The target, a ketosteroid isomerase-like protein from Actinomycetes, had the sequence: MDAPTAIRKICDAWIAGDNSRIAELFAEDGIFVDPLHERTLTGPADILTTNQPGVDALTEVTIELHHLLGTGDLALAEGRMSAKIVANGALMDFEFAMVAETRDGLISRLTEYFDTAPLH

The binder, a nanobody, began as: QVQLQESGGGLVQAGGSLRLSCAASGRYFGSYIMGWFRQAPGKEREFVAAISPAGSRTKYVDSVKGRFTISRDNSKNTVYLEMNSLKPEDTAVYYCGAFLYNVTNVEDEDYVVYWGQGTQVTVSS

This is the structural model for those sequences.
Amino acid sequence: MDAPTAIRKICDAWIAGDNSRIAELFAEDGIFVDPLHERTLTGPADILTTNQPGVDALTEVTIELHHLLGTGDLALAEGRMSAKIVANGALMDFEFAMVAETRDGLISRLTEYFDTAPLH
Amino acid sequence: QVQLQESGGGLVQAGGSLRLSCAASGRYFGSYIMGWFRQAPGKEREFVAAISPAGSRTKYVDSVKGRFTISRDNSKNTVYLEMNSLKPEDTAVYYCGAFLYNVTNVEDEDYVVYWGQGTQVTVSS
């Protein structure tokens, strides 16, 4: 699995609401970086437990990739995500960027950037 | 699941101070953005303050800026609101809330996924 394919599989897993499909893409030492929340998750086990609330909270997820660039072990994407919050039906709709690095066919680093100001 | 419980409310004279606490039970407290909202009688609930998971970044509604301080202690699974120079206009039920870590607007209560029960703050003139 090369890095552009990894990005597409990450998007498909979010659309399906399936966090185990996200976790399976990562190497045991692979990192999932979320700068907005000041978090780094390490490995599939950490993703399975710590990322699950974010996946469970959303339904009707759609993702459009506007750009997907890169080859081999490095790729970058820009896109737009729309979703509904399960608890109250509120709509989320934002632009994002992500950068994927792969090693030996698994994700070694995935960084996600959302199109919102963080706190401050 | 996260359960939140506020404490520290009460009756205070204008110009006084109170410290609210919000104790969290459950896993991964340090992964949530935490916030305070308040609801005055007959009004809609409004944003007061929010704090990032690591505690390094904060946001306040303009009316409390410089008077209120939000903080957190992740080793105790607790978020605080230190309220100084209290005014009668600060009278409200104060609610602690947890946001999804992937939220885009902390001022919008629709992004809050867990709420506390609230604690009453009454500021007399």

The target site combined hydrophobic side chains, including W14, L58, M92, F94 and F114, with polar ones such as H37, E38, N51 and E112. It also took in the helix around P53 and the segment bearing P118 and L119. All structures and outcomes here were computed rather than measured. Numbering is sequential along each chain, not by an antibody scheme, and each mutant was compared with the parent sequence, the best design up to that point.

Y101I/D110N, both in the binder's CDR3 loop, made no appreciable difference to predicted complex formation. An aromatic ring became a branched hydrocarbon and a negative charge was removed, but neither parent nor mutant could be placed reliably on the target. The changes were not kept.

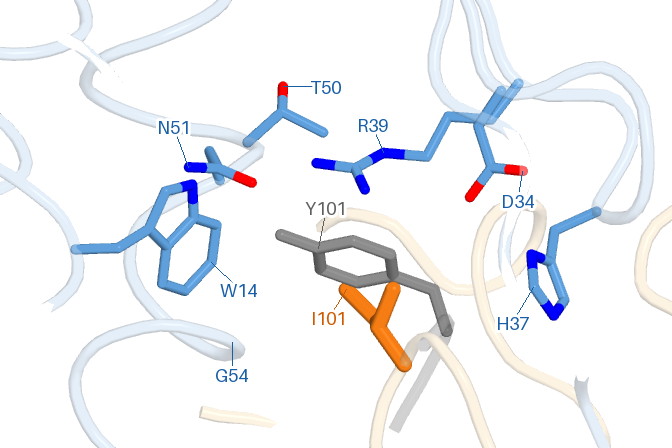
Y101I is shown with the old side chain gray, the new one orange and target residues, including W14, H37 and N51, blue. Only one of the repeated predictions is pictured each time, with dashes for its possible hydrogen bonds; the description keeps to bonds found in a majority of the models.

With S31G in CDR1, the binder appeared to match the parent sequence in predicted binding. Removing the small polar side chain left the binding mode unresolved, and serine was retained.

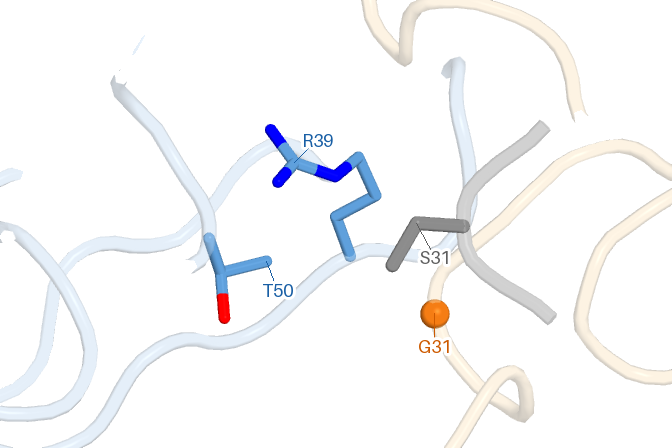
S31G is shown with target R39 and T50.

After K59I in CDR2, affinity was expected to stay put. Trading a flexible cation for a hydrophobic group again produced no dependable model of the complex, so lysine remained.

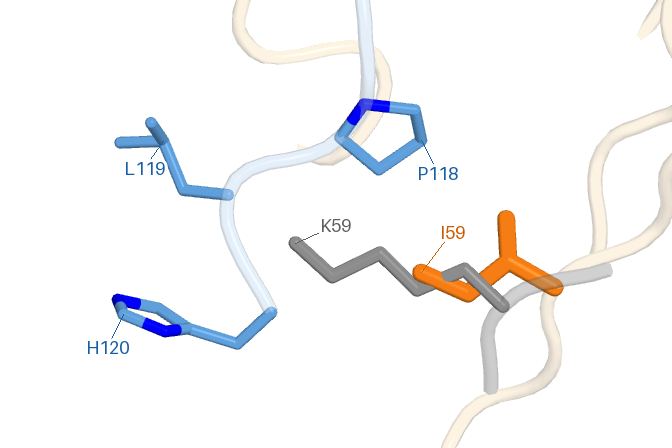
K59I is shown with target P118, L119 and H120.

Y101M/V106G in CDR3 was predicted to impair binding. Both changes introduced more flexible residues, but without a settled orientation there were no contacts to explain the loss. The starting design remained the parent.

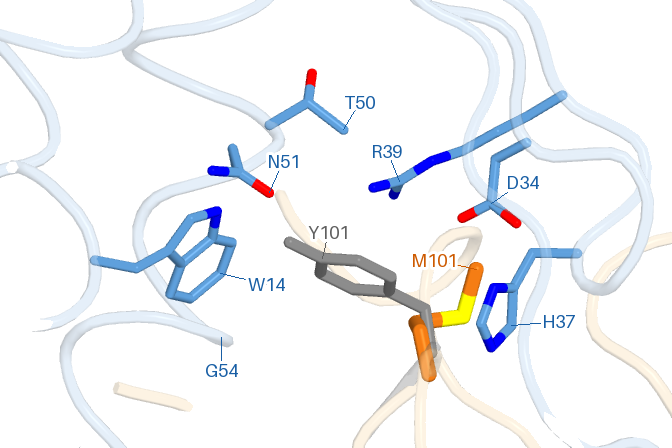
Y101M is shown with target residues including W14, H37 and N51.

Y101R was a large predicted improvement on the parent sequence. The binder now adopted a defined position, with R101 forming salt bridges to target D34 and E112, making a backbone hydrogen bond to H37, and lying against R39 and F114. Pairing with the acidic groups, which tyrosine, isoleucine and methionine could not do, presumably outweighed the nearby positive charge of target R39. The change was carried forward.

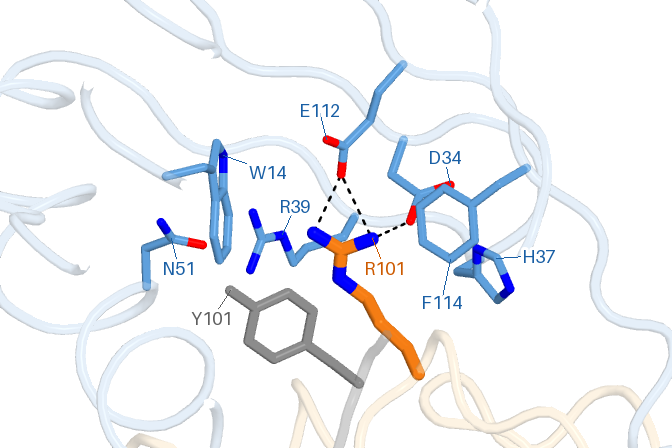
Y101R is shown with target residues including D34, H37, R39 and E112.

The computed consequence of R27K/Y28L in CDR1 was a loss of binding. Binder R27 had only grazed the target, and lysine made no lasting contact. Binder Y28 had rested on target T49, T50 and P53 and hydrogen-bonded to the T49 backbone, whereas leucine reached only T50. Losing the tyrosine seemed the likelier cause, although contacts also shifted in CDR2 and CDR3. Both changes were discarded.

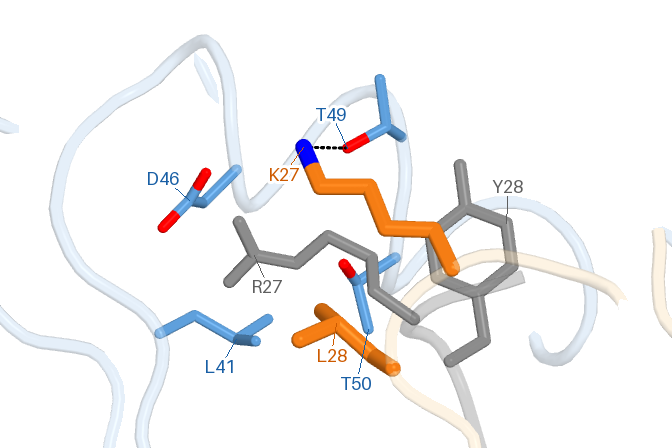
R27K/Y28L is shown with target L41, D46, T49 and T50, the old binder superimposed on the new pose.

With N102F/D108N in CDR3, the binder was predicted to outbind the parent sequence by a wide margin. Binder N102 had lain against target M92, F94 and F114; phenylalanine kept these partners and extended to W14 and L58. Filling this hydrophobic pocket with a ring instead of an amide plausibly explained the gain. Binder position 108 made no persistent contact in either form, though its contribution was not isolated. Both changes were kept.

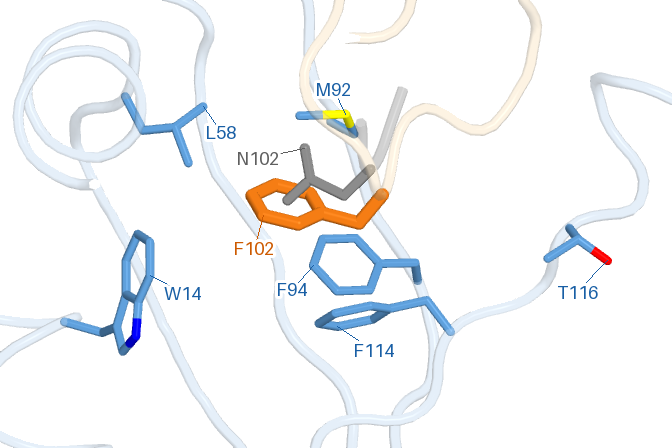
N102F is shown with target residues including W14, L58, M92, F94 and F114.

After P53L in the binder's CDR2, affinity was expected to increase. Proline had touched target H37, while leucine reached both H37 and R39, and binder R57 gained a salt bridge to target E38. A longer side chain and a freer backbone may have helped the loop settle. This mutant became the parent.

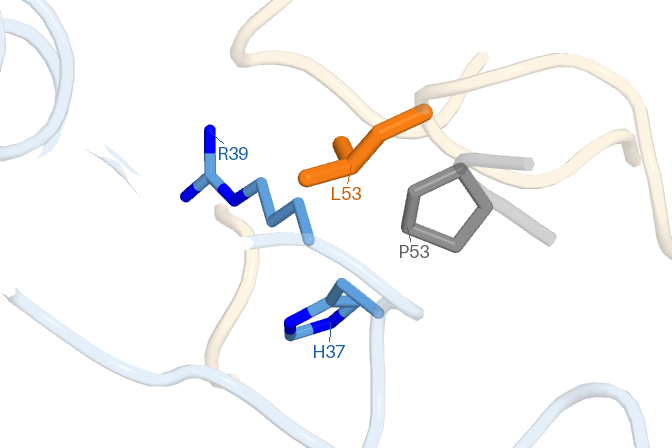
Binder P53L is shown with target H37 and R39.

M34F/S52L, in CDR1 and CDR2 respectively, was predicted to improve binding. Binder S52 had scarcely reached target L119, but leucine nestled against L36, H37 and L119, a largely nonpolar patch that probably suited it better. Binder L53 also gained a backbone hydrogen bond to target H37. Binder position 34 stayed out of the interface, although an indirect effect remained possible. Both changes were carried forward.

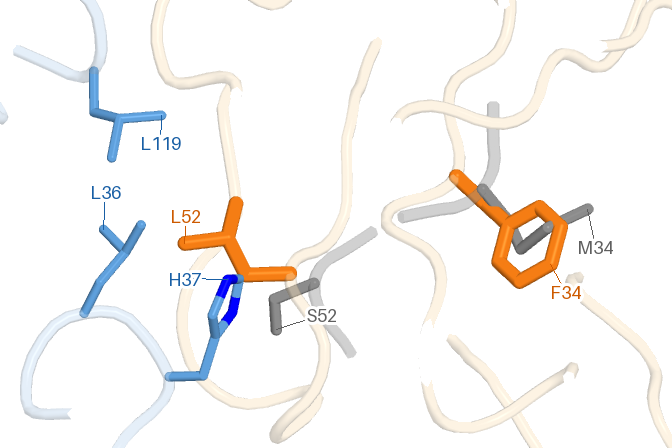
M34F/S52L is shown with target L36, H37 and L119.

R101W was a large predicted regression from the parent sequence. Arginine had formed a salt bridge to target E112 and hydrogen bonds to N51 and H37. Tryptophan exchanged these for contacts with target R39 and T50, including a hydrogen bond to the T50 backbone. A bulky neutral ring seemed a poor substitute in this polar setting, and arginine was retained.

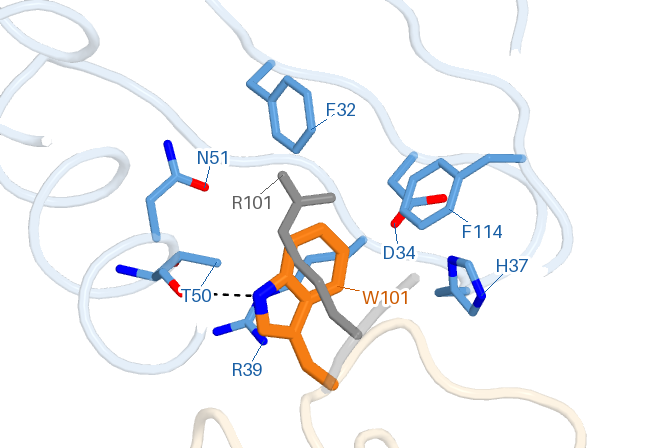
R101W is shown with target residues including F32, R39, T50 and N51.

Y28F/Y111W had no clear consequence for predicted complex formation. Binder F28 preserved tyrosine's contacts with target T49, Q52 and P53, suggesting that the hydroxyl was dispensable. In CDR3, W111 still covered target I85 and M92 and added a hydrogen bond to the L91 backbone, without evident benefit. Neither change was adopted.

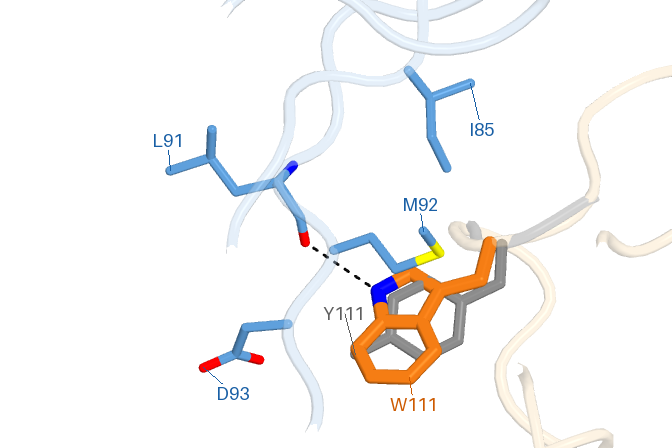
Y111W is shown with target I85, L91, M92 and D93.

With Y28I in place, the modelled binder underperformed the parent sequence. Tyrosine had lain along target T49, Q52 and P53, whereas isoleucine merely brushed T49 and P53. Together with the leucine and phenylalanine mutants, this suggested that a flat ring covered the helix better than a branched chain. Tyrosine stayed.

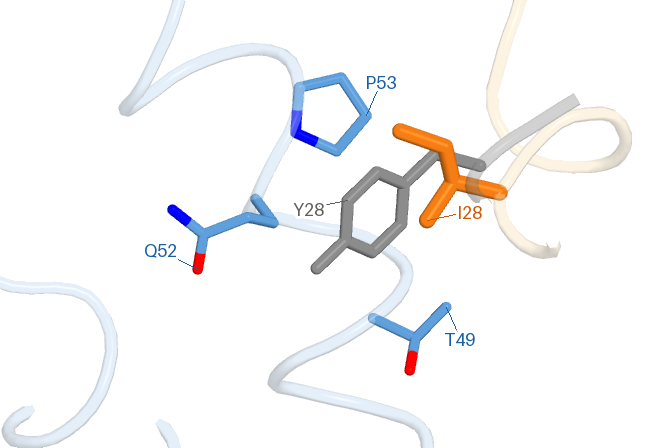
Y28I is shown with target T49, Q52 and P53.

After R101A, affinity was expected to decrease. Alanine preserved the backbone hydrogen bond to target H37 but lost the E112 salt bridge, the N51 hydrogen bond and the contact with F32. The penalty was smaller than with tryptophan, perhaps because alanine introduced no awkward bulk. The change was rejected.

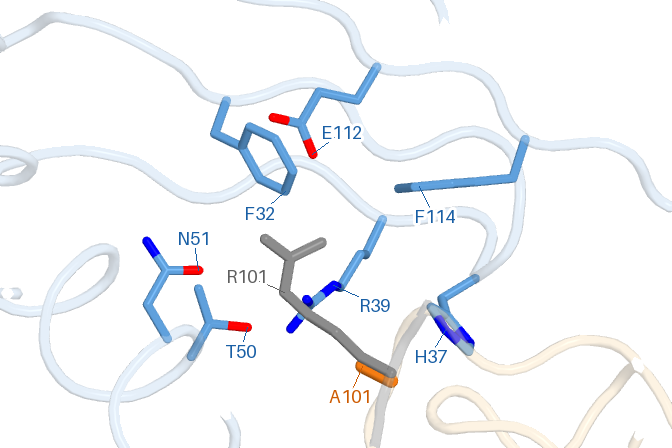
R101A is shown with target residues including F32, H37, N51 and E112.

L53P/T104S was predicted to weaken binding. The restored proline, which has no backbone NH, still touched target H37 but lost the hydrogen bond to it. In CDR3, T104 had contacted target L36, P118 and L119 and hydrogen-bonded to the D115 backbone; serine, lacking the methyl group, met only T116. Either loss could have mattered, and neither change was kept.

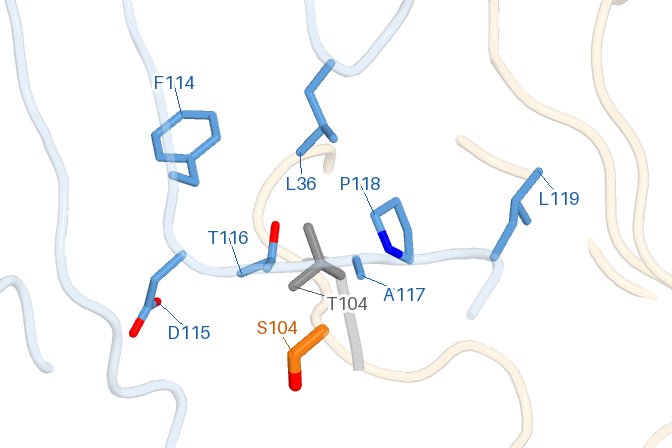
T104S is shown with target residues including L36, D115, T116, P118 and L119.

Y28F/L53S marked a steep predicted decline from the parent sequence. Binder F28 again held its contacts on the helix, but S53 lost the backbone hydrogen bond to target H37 and hardly touched that residue. Binder L52 and T104 also let go of target L36. Since F28 had been tolerated in another pairing, serine was the likelier cause, perhaps being too small to support the loop. The parent was unchanged.

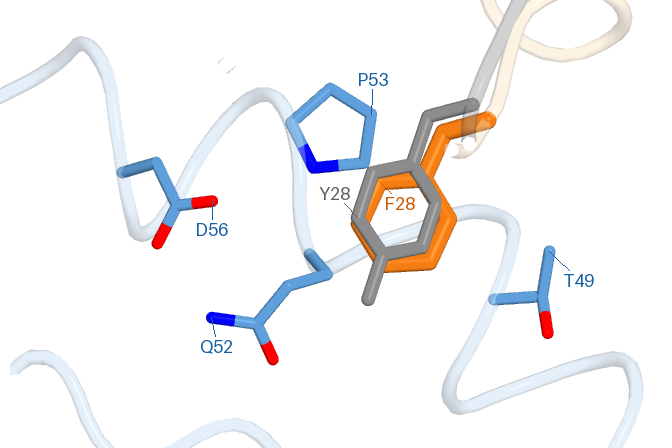
Y28F is shown with target T49, Q52, P53 and D56.

Y111L left predicted complex formation about the same. Leucine kept tyrosine's contact with target M92 but not with I85, while binder L100 and V103 gained contacts with M92, possibly compensating. Tyrosine was retained.

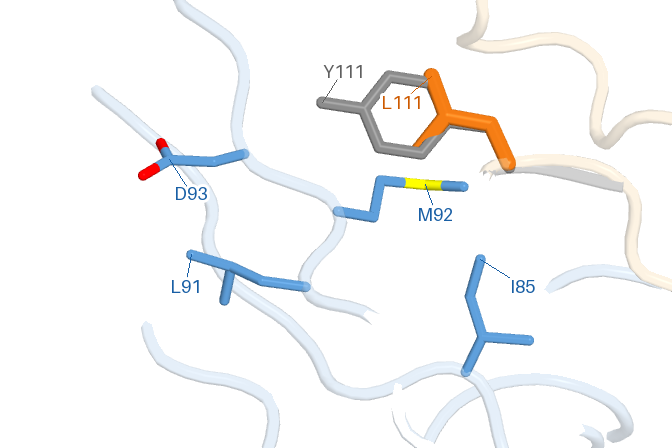
Y111L is shown with target I85, L91, M92 and D93.

With L52Y, the binder was predicted to fall short of the parent sequence. Tyrosine kept leucine's contacts with target L36 and H37, but both it and binder K59 lost touch with target L119. The larger ring apparently fitted this patch less well, and leucine stayed.

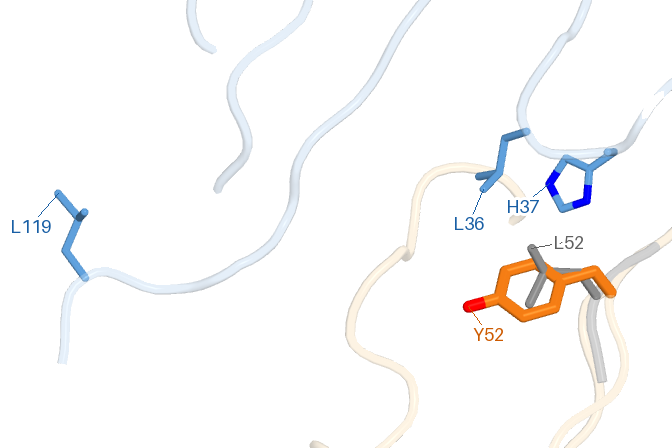
L52Y is shown with target L36, H37 and L119.

After L53F/V113L, affinity was expected to fall. Binder F53 lay against target H37 and R39 but lacked leucine's backbone hydrogen bond, and neighbouring L52 lost its contact with target L36. In CDR3, L113 met target A57 and I85 just as valine had. The contacts pointed toward the phenylalanine, although the changes were not tested separately. Neither was kept.

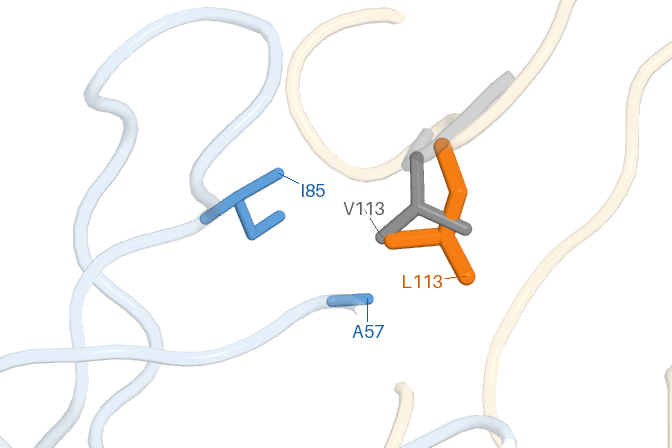
V113L is shown with target A57 and I85.

The best design carried M34F/S52L/P53L/Y101R/N102F/D108N, had a confidently modelled interface, and was predicted to bind far better than the starting nanobody. Its sequence was: QVQLQESGGGLVQAGGSLRLSCAASGRYFGSYIFGWFRQAPGKEREFVAAILLAGSRTKYVDSVKGRFTISRDNSKNTVYLEMNSLKPEDTAVYYCGAFLRFVTNVENEDYVVYWGQGTQVTVSS

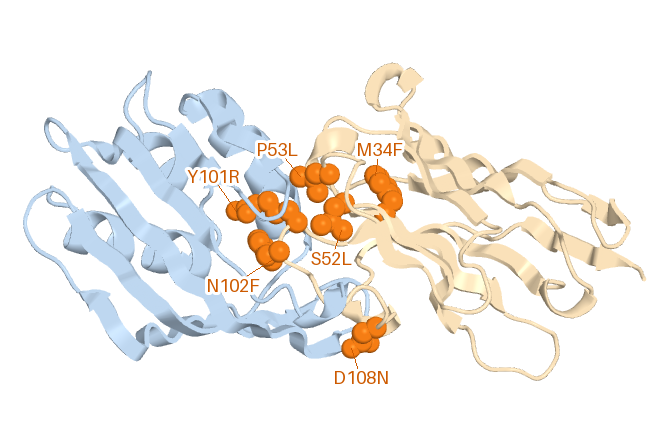
The final complex is shown with the target pale blue, the binder pale orange and the side chains that differ from the start as orange spheres.

Against this target, the predictions favored adjacent charged and aromatic anchors in CDR3. Arginine at binder position 101 paired with target E112 and N51, and phenylalanine at 102 occupied the pocket of target W14, L58, M92, F94 and F114. In CDR2 they favored leucines at 52 and 53, which together covered target L36, H37 and L119, with binder T104 meeting the same patch. At binder position 28, an aromatic ring suited the target helix from T49 to P53. Binder position 111 was more permissive, accepting tyrosine, tryptophan or leucine against target M92, while F34 and N108 were carried along without a demonstrated role.

The predictions disfavored replacing binder R101 with a neutral residue, putting a branched aliphatic chain at 28, or enlarging 52 to tyrosine. Mutants with proline, serine or phenylalanine at 53 also fared worse, although only proline was compared with leucine in isolation. Added bulk appeared to help only where it fitted the local surface and preserved the key polar contacts.